The target is an OmpH family outer membrane protein from Moritella.

Target sequence: MKKFIKATALALTLGASFTASAAGYAVVDAGKILQQLPQREAIGKRLNEEFQVRAIELNKLQKELVSLNEKRQRDAALMTSQEQTKLVRKLEELNAQLKLKGRAFKEDQQRRGQEENNKLLVLLQSAIETVSKREGYDLVFTKQAVLFVDPKLDISDKIIQELSK

Starting minibinder: SYEELKKYISEDDIARLAKLYLKIMFNDDDSDDDLIEFWSADDEIIADSESDEPFFLLNAYLSEAAFDEMIRRRQ

In silico complex, binder last:
């Protein structure tokens, strides 16, 4: 073994200052953070309450459509041609209403859900900035952007803790 | 809650309905066939209920599942 091990250790010490874990890098799992926030549950409840009446209306239209279609199948041989034509027209009307209102319901739920999710993303960004300045991180990646990361660089739990204050 | 929902609807049926609902919410197709499939499955599963309770519990569960999926996809 050579006499210069101490000099090698000194060079490694200078390199080690470059490799300090708090010196630059962290990862977050934004999905994990957002799923664990108590604000998520409250928002989900409010969204459900916001759309409950329209969901009831759609269910009533669906039940009426099914009921009339069963009547058509059960009673077809006993109905006049005029009665069958009237029933088919009513089924077509209900089906068109259900498709139109169902599509509007889907689109409105998507829009409102997105608006609320954007508010959560703003909170997440603010918490990441606060924790990063406090802990000395220079760059934070989403966990999905890396193929491998040492778990000690994952600060998701710190972010959850910050957001739960 | 999910535990209350299970009193009315089997876990397999809840999973089937949730899969269809999420497909509807996040599919960019213009087809209405998925809406019809969901409503047919929903009617098959809860049509015999004498109360609206299974429907309210199911709708709340599906709404939460859709919001959770929206959060997941945003990432």
């Amino acid at each position: 073994m050579k006499k210069f091990i101490k000099a090698t250790a000194l060079a490694l010490t200078l390199g080690a200052s470059f490799t300090a874990s708090a010196a630059g890098y962290a990862v977050v799992d934004a999905g994990k953070i957002l799923q664990q926030l108590p604000q998520r549950e409250a928002i989900g409840k409010r969204l459900n309450e916001e759309f409950q009446v329209r969901a009831i209306e759609l269910n009533k239209l669906q039940k009426e459509l099914v009921s009339l279609n069963e009547k058509r199948q059960r009673d077809a041989a006993l109905m006049t041609s005029q009665e069958q034509t009237k029933l088919v027209r009513k089924l077509e009307e209900l089906n068109a209403q259900l498709k139109l209102k169902g599509r509007a319901f889907k689109e409105d739920q998507q829009r409102r859900g997105q608006e609320e999710n954007n508010k959560l993303l703003v909170l997440l960004q603010s918490a990441i900035e606060t924790v990063s300045k406090r802990e000395g991180y220079d760059l934070v990646f989403t966990k999905q952007a890396v193929l491998f990361v040492d778990p000690k660089l994952d600060i998701s739990d710190k972010i959850i803790q910050e957001l739960s204050k | 809650s999910y535990e209350e929902l299970k009193k009315y609807i089997s876990e397999d049926d809840i999973a089937r309905l949730a899969k269809l609902y999420l497909k509807i919410m996040f599919n960019d197709d213009d087809s209405d066939d998925d809406l019809i499939e969901f409503w047919s499955a929903d009617d098959e599963i809860i049509a015999d209920s004498e109360s609206d309770e299974p429907f309210f519990l199911l709708n709340a569960y599906l709404s939460e599942a859709a919001f959770d999926e929206m959060i997941r996809r945003r990432q």

Every structure and change in binding described here is a computational prediction, not an experimental observation.

What happens on mutating tyrosine 21 to phenylalanine in the binder's second helix?

Prediction: The modelled interface deteriorates. Tyr21 hydrogen-bonds to target Gln109, whereas the mutant cannot be placed confidently on the target. Only the hydroxyl is removed, so that bond probably matters. The starting sequence remains the working design.

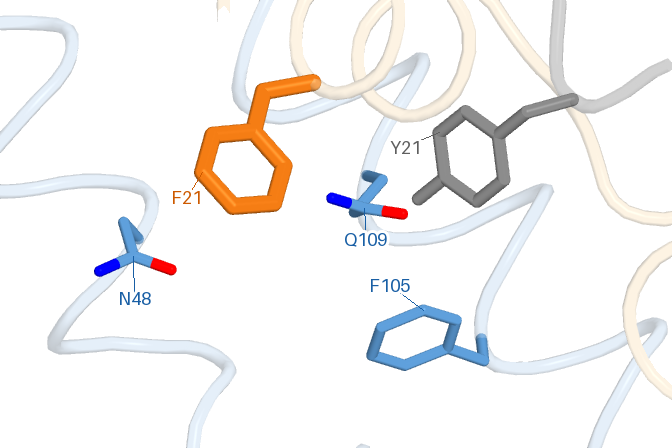
Tyrosine 21 (gray) to phenylalanine (orange), overlaid on the earlier pose, with target Asn48, Phe105 and Gln109 in blue. Each close-up shows one of several predicted models, with close polar atoms joined by dashes; the text counts only contacts that most of the models share.

How does phenylalanine 67 to aspartate, in the binder's fourth helix, fare?

Prediction: The calculation disfavors it, and Phe67 stays. The ring lies against target Arg40, Ile43, Leu47, Gly113 and Glu116. A short, charged aspartate is presumably a poor match for this partly hydrophobic patch, and no reliable pose emerges.

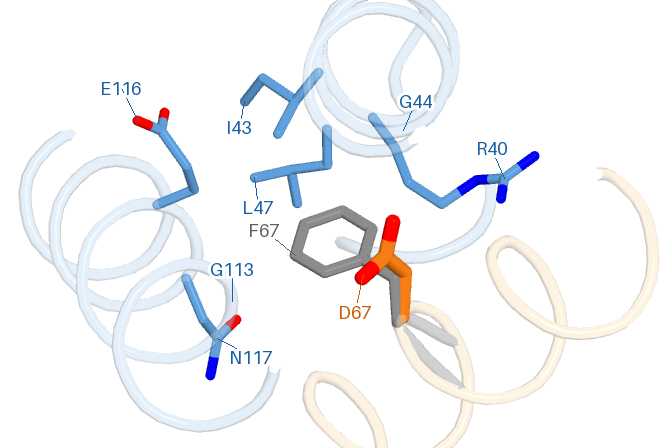
Phenylalanine 67 to aspartate, overlaid on the earlier pose near target Arg40, Ile43 and Leu47.

What about methionine 25 to asparagine, in the binder's second helix?

Prediction: This is predicted to be damaging and is dropped. Met25 rests on target Lys106 and Gln109, with a backbone hydrogen bond to Gln110. The mutant's placement is uncertain; short, polar asparagine likely cannot cover the carbon stems of those side chains as methionine does.

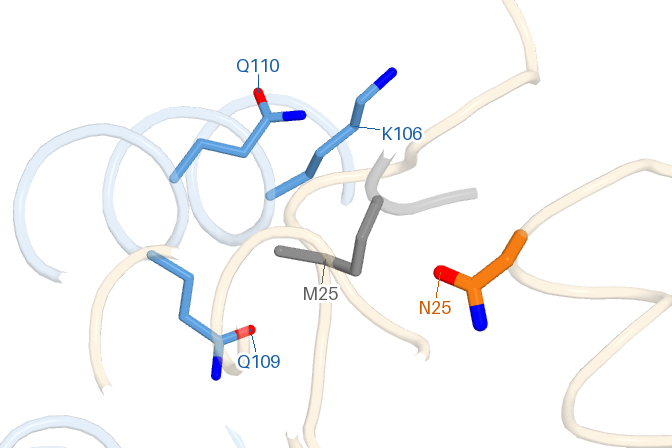
Methionine 25 to asparagine, overlaid on the earlier pose beside target Lys106, Gln109 and Gln110.

Does isoleucine 36 to histidine, in the binder's third helix, make a difference?

Prediction: It appears tolerated, with no gain, so Ile36 stays. Isoleucine touches target Lys99. The mutant has no dependable pose, so contacts cannot explain why it fares about equally well.

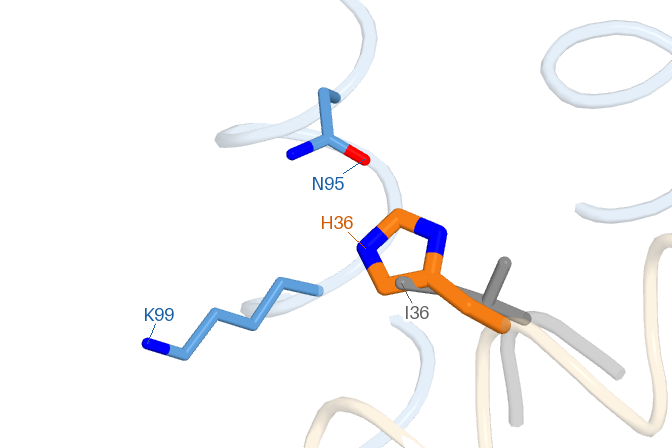
Isoleucine 36 to histidine, with target Asn95 and Lys99.

What follows from methionine 70 to glutamine, in the binder's fourth helix?

Prediction: The modelled interface holds steady, and Met70 is retained. Glutamine, similar in length, keeps methionine's packing against target Gly113 and Gln114 but not Gln110. Elsewhere, binder Asp30 gains a salt bridge to target Lys106, and binder Trp39 loses its backbone hydrogen bond to target Gln62. These shifts may cancel.

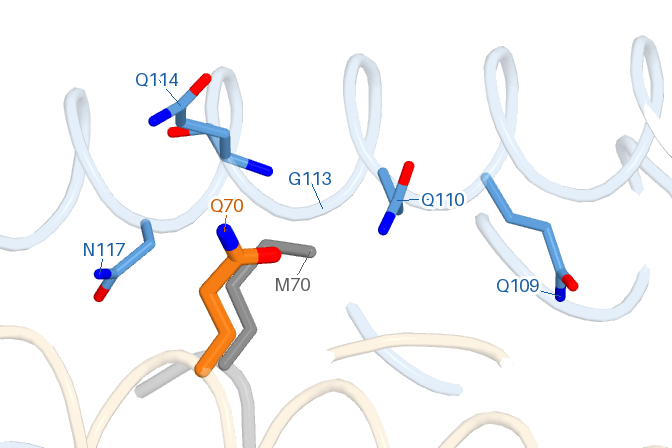
Methionine 70 to glutamine, with target Gln110, Gly113 and Gln114.

How does the binder respond to tryptophan 39 to threonine, in its third helix?

Prediction: The mutant is disfavored by the calculation and set aside. Trp39 presses against target Gln62 and Leu98 and makes a backbone hydrogen bond to Gln62. Threonine yields no convincing complex, perhaps because it covers far less surface.

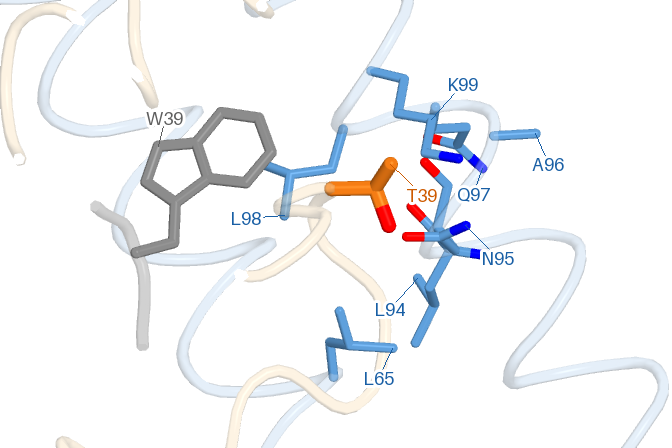
Tryptophan 39 to threonine, overlaid on the earlier pose near target Leu65, Leu94 and Leu98.

And tryptophan 39 to valine?

Prediction: The modelled interface deteriorates, so Trp39 remains. With no trustworthy pose, nothing is seen to replace the contacts with target Gln62 and Leu98. Valine is a nonpolar counterpart of threonine, which suggests that the trouble is their small size or their branched shape, which suits helices poorly.

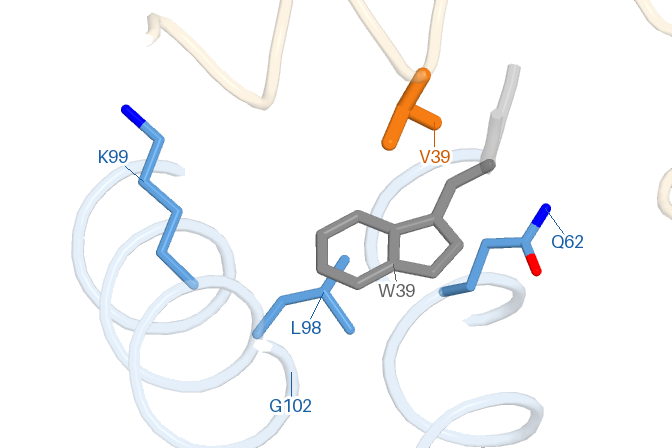
Tryptophan 39 to valine, overlaid on the earlier pose near target Gln62 and Leu98.

What is the effect of leucine 35 to asparagine, also in the binder's third helix?

Prediction: It is predicted to be damaging and is not kept. Leu35 only grazes target Lys99, Gly102 and Arg103, and the mutant's position is unresolved, so contacts explain little. Asparagine may destabilize the helix.

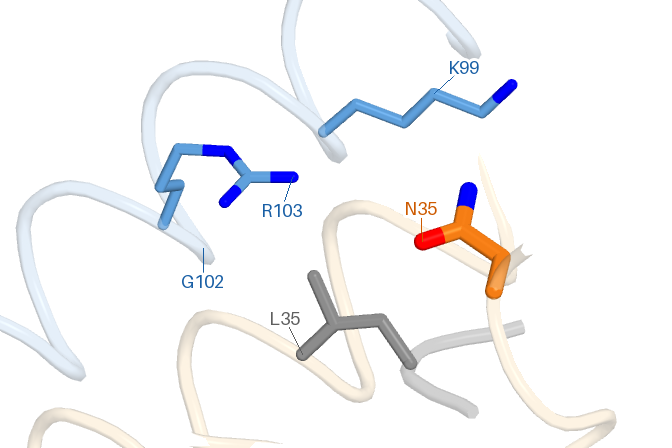
Leucine 35 to asparagine, overlaid on the earlier pose beside target Lys99, Gly102 and Arg103.

Where does serine 63 to lysine, in the fourth helix, leave the binder?

Prediction: The calculation disfavors the mutation, leaving Ser63 in place. Serine sits against target Asn48, while the mutant has no clear binding arrangement. There may be too little room for a long, charged side chain.

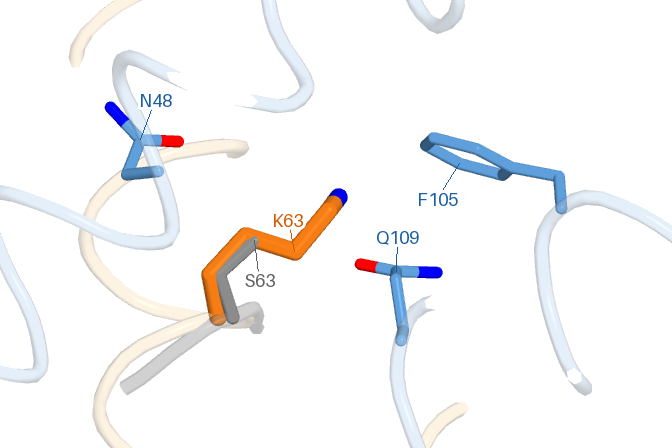
Serine 63 to lysine, with target Asn48, Phe105 and Gln109.

What does aspartate 68 to proline do in the same binder helix?

Prediction: The modelled interface deteriorates, and the mutant is discarded. Asp68 forms a salt bridge with target Arg40 and a backbone hydrogen bond to target Gln35. Proline gives no reliable pose; lacking an amide hydrogen, it probably distorts the helix.

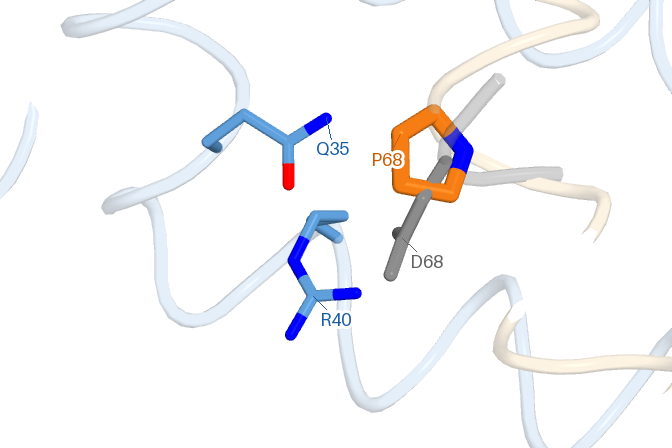
Aspartate 68 to proline, overlaid on the earlier pose beside target Gln35 and Arg40.

How about aspartate 68 to leucine?

Prediction: This too is predicted to be damaging, so Asp68 stays. Leucine cannot form the salt bridge to target Arg40, and the mutant's placement is doubtful. Since leucine suits helices, the cost may come from hydrophobic bulk beside the target's polar Gln35 and Arg40.

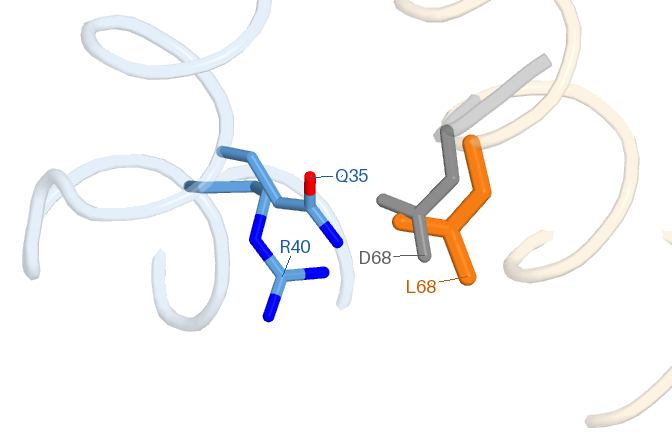
Aspartate 68 to leucine, with target Gln35 and Arg40.

What comes of arginine 74 to asparagine, at the end of the binder's fourth helix?

Prediction: The mutation is favored by the calculation and enters the working design. Arg74 hydrogen-bonds to target Asn118 and leans on Leu121, whereas Asn74 hydrogen-bonds to target Gln114. A shorter, neutral side chain may fit this amide-rich surface more easily.

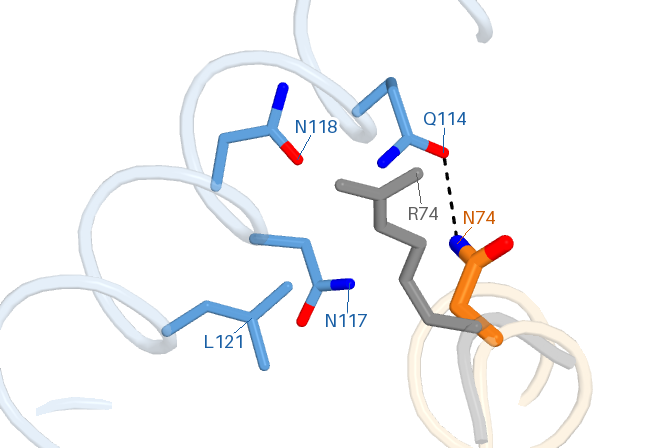
Arginine 74 to asparagine, with target Gln114, Asn118 and Leu121.

How does glutamate 64 to glutamine, in the binder's fourth helix, compare with this working design?

Prediction: The modelled interface improves greatly, and Gln64 is carried forward. Glu64 has no consistent target partner, but Gln64 hydrogen-bonds to the backbone of target Arg40. An amide can donate to a backbone carbonyl as a carboxylate cannot, which plausibly contributes. Nearby, binder Ser63 gains a hydrogen bond to target Asn48, while binder Phe67 and Asp68 add packing against target Leu120 and Arg40, respectively.

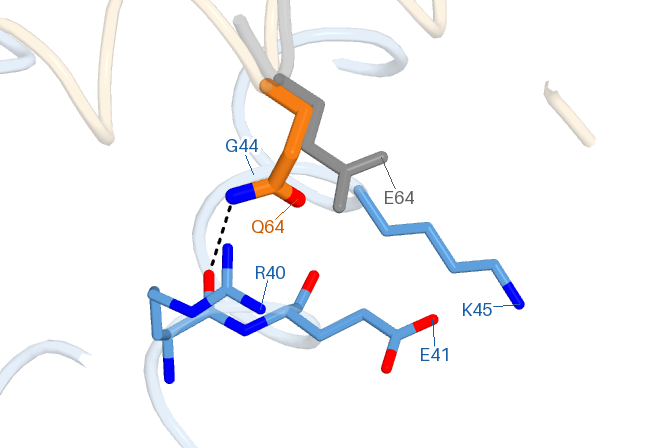
Glutamate 64 to glutamine, with target Arg40, Glu41 and Gly44.

What results from isoleucine 24 to tryptophan, in the binder's second helix?

Prediction: It is predicted to be highly advantageous and joins the working design. Trp24 keeps isoleucine's packing and backbone hydrogen bond with target Lys106 and also reaches Gly102 and Phe105. Glycine's lack of a side chain likely leaves room for the broad ring. Binder Asn27 gains a backbone hydrogen bond to target Lys106, binder Leu35 settles against target Lys99, and binder Trp39 trades packing on target Leu98 for Asn59.

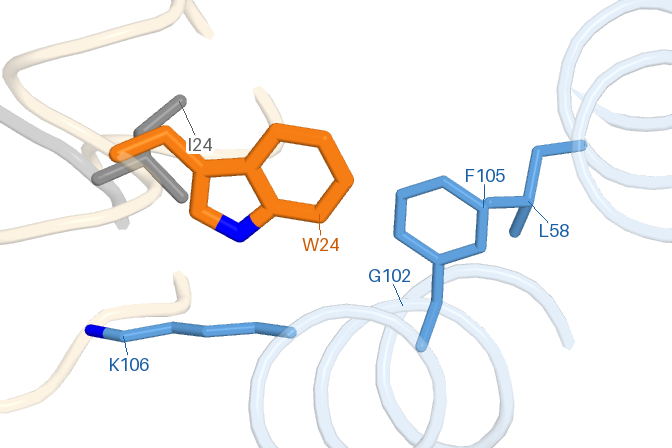
Isoleucine 24 to tryptophan, with target Gly102, Phe105 and Lys106.

What does the calculation make of asparagine 74 to serine in the binder?

Prediction: The mutation is tolerated without benefit, so Asn74 stays. The hydrogen bond moves from target Gln114 to Asn117, and binder Leu35 loses its packing against target Lys99. Either small polar residue seems able to find a partner here.

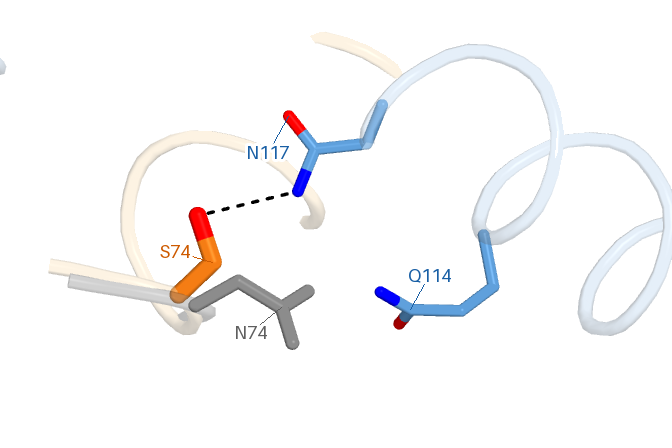
Asparagine 74 to serine, with target Gln114 and Asn117.

How does the binder fare with aspartate 68 to alanine?

Prediction: The modelled interface is about as good as before, and Asp68 is retained. Alanine keeps the backbone hydrogen bond to target Gln35 but loses the salt bridge and packing with Arg40. Binder Gln64 exchanges its bond to the backbone of target Arg40 for bonds to that side chain and the Glu41 backbone, and also rests against Glu41. Binder Leu35 loses its packing against target Lys99. The salt bridge thus looks dispensable here, possibly because Gln64, absent from the proline and leucine mutants, compensates.

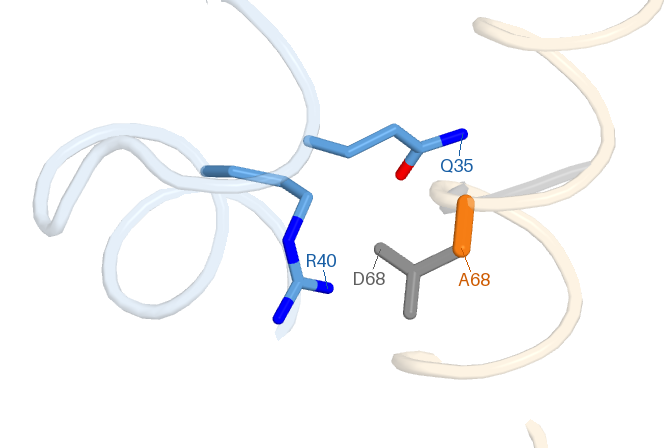
Aspartate 68 to alanine, with target Gln35 and Arg40.

The best design overall combines isoleucine 24 to tryptophan, glutamate 64 to glutamine and arginine 74 to asparagine. The calculation strongly favors it over the start and models its interface with confidence.

Final sequence: SYEELKKYISEDDIARLAKLYLKWMFNDDDSDDDLIEFWSADDEIIADSESDEPFFLLNAYLSQAAFDEMIRRNQ

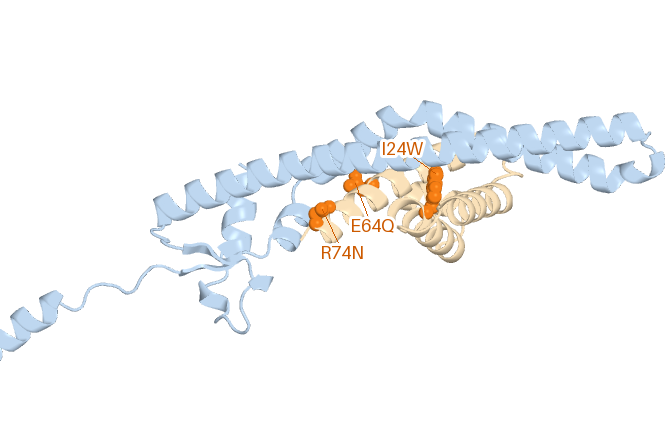
The final complex, with the target pale blue, the binder pale orange and the side chains that differ from the start as orange spheres.

The predictions favor a binder that lays large side chains along the target's helices: Trp24 and Met25 around target Phe105 and Lys106, Trp39 beside target Leu58 and Gln62, and Phe67 against target Ile43, Leu47 and Leu120. Around these, they favor neutral hydrogen-bonding groups: the Tyr21 hydroxyl for target Gln109, a compact Ser63 for target Asn48, Gln64 for the backbone of target Arg40, and asparagine or serine at binder position 74. Histidine at 36, glutamine at 70 and alanine at 68 appear tolerated in the binders where they are tried.

By the same predictions, a binder should avoid small replacements for Trp39, phenylalanine at 21, short polar residues at 25, 35 or 67, long positive side chains at 63 or 74, glutamate at 64, and proline or leucine at 68.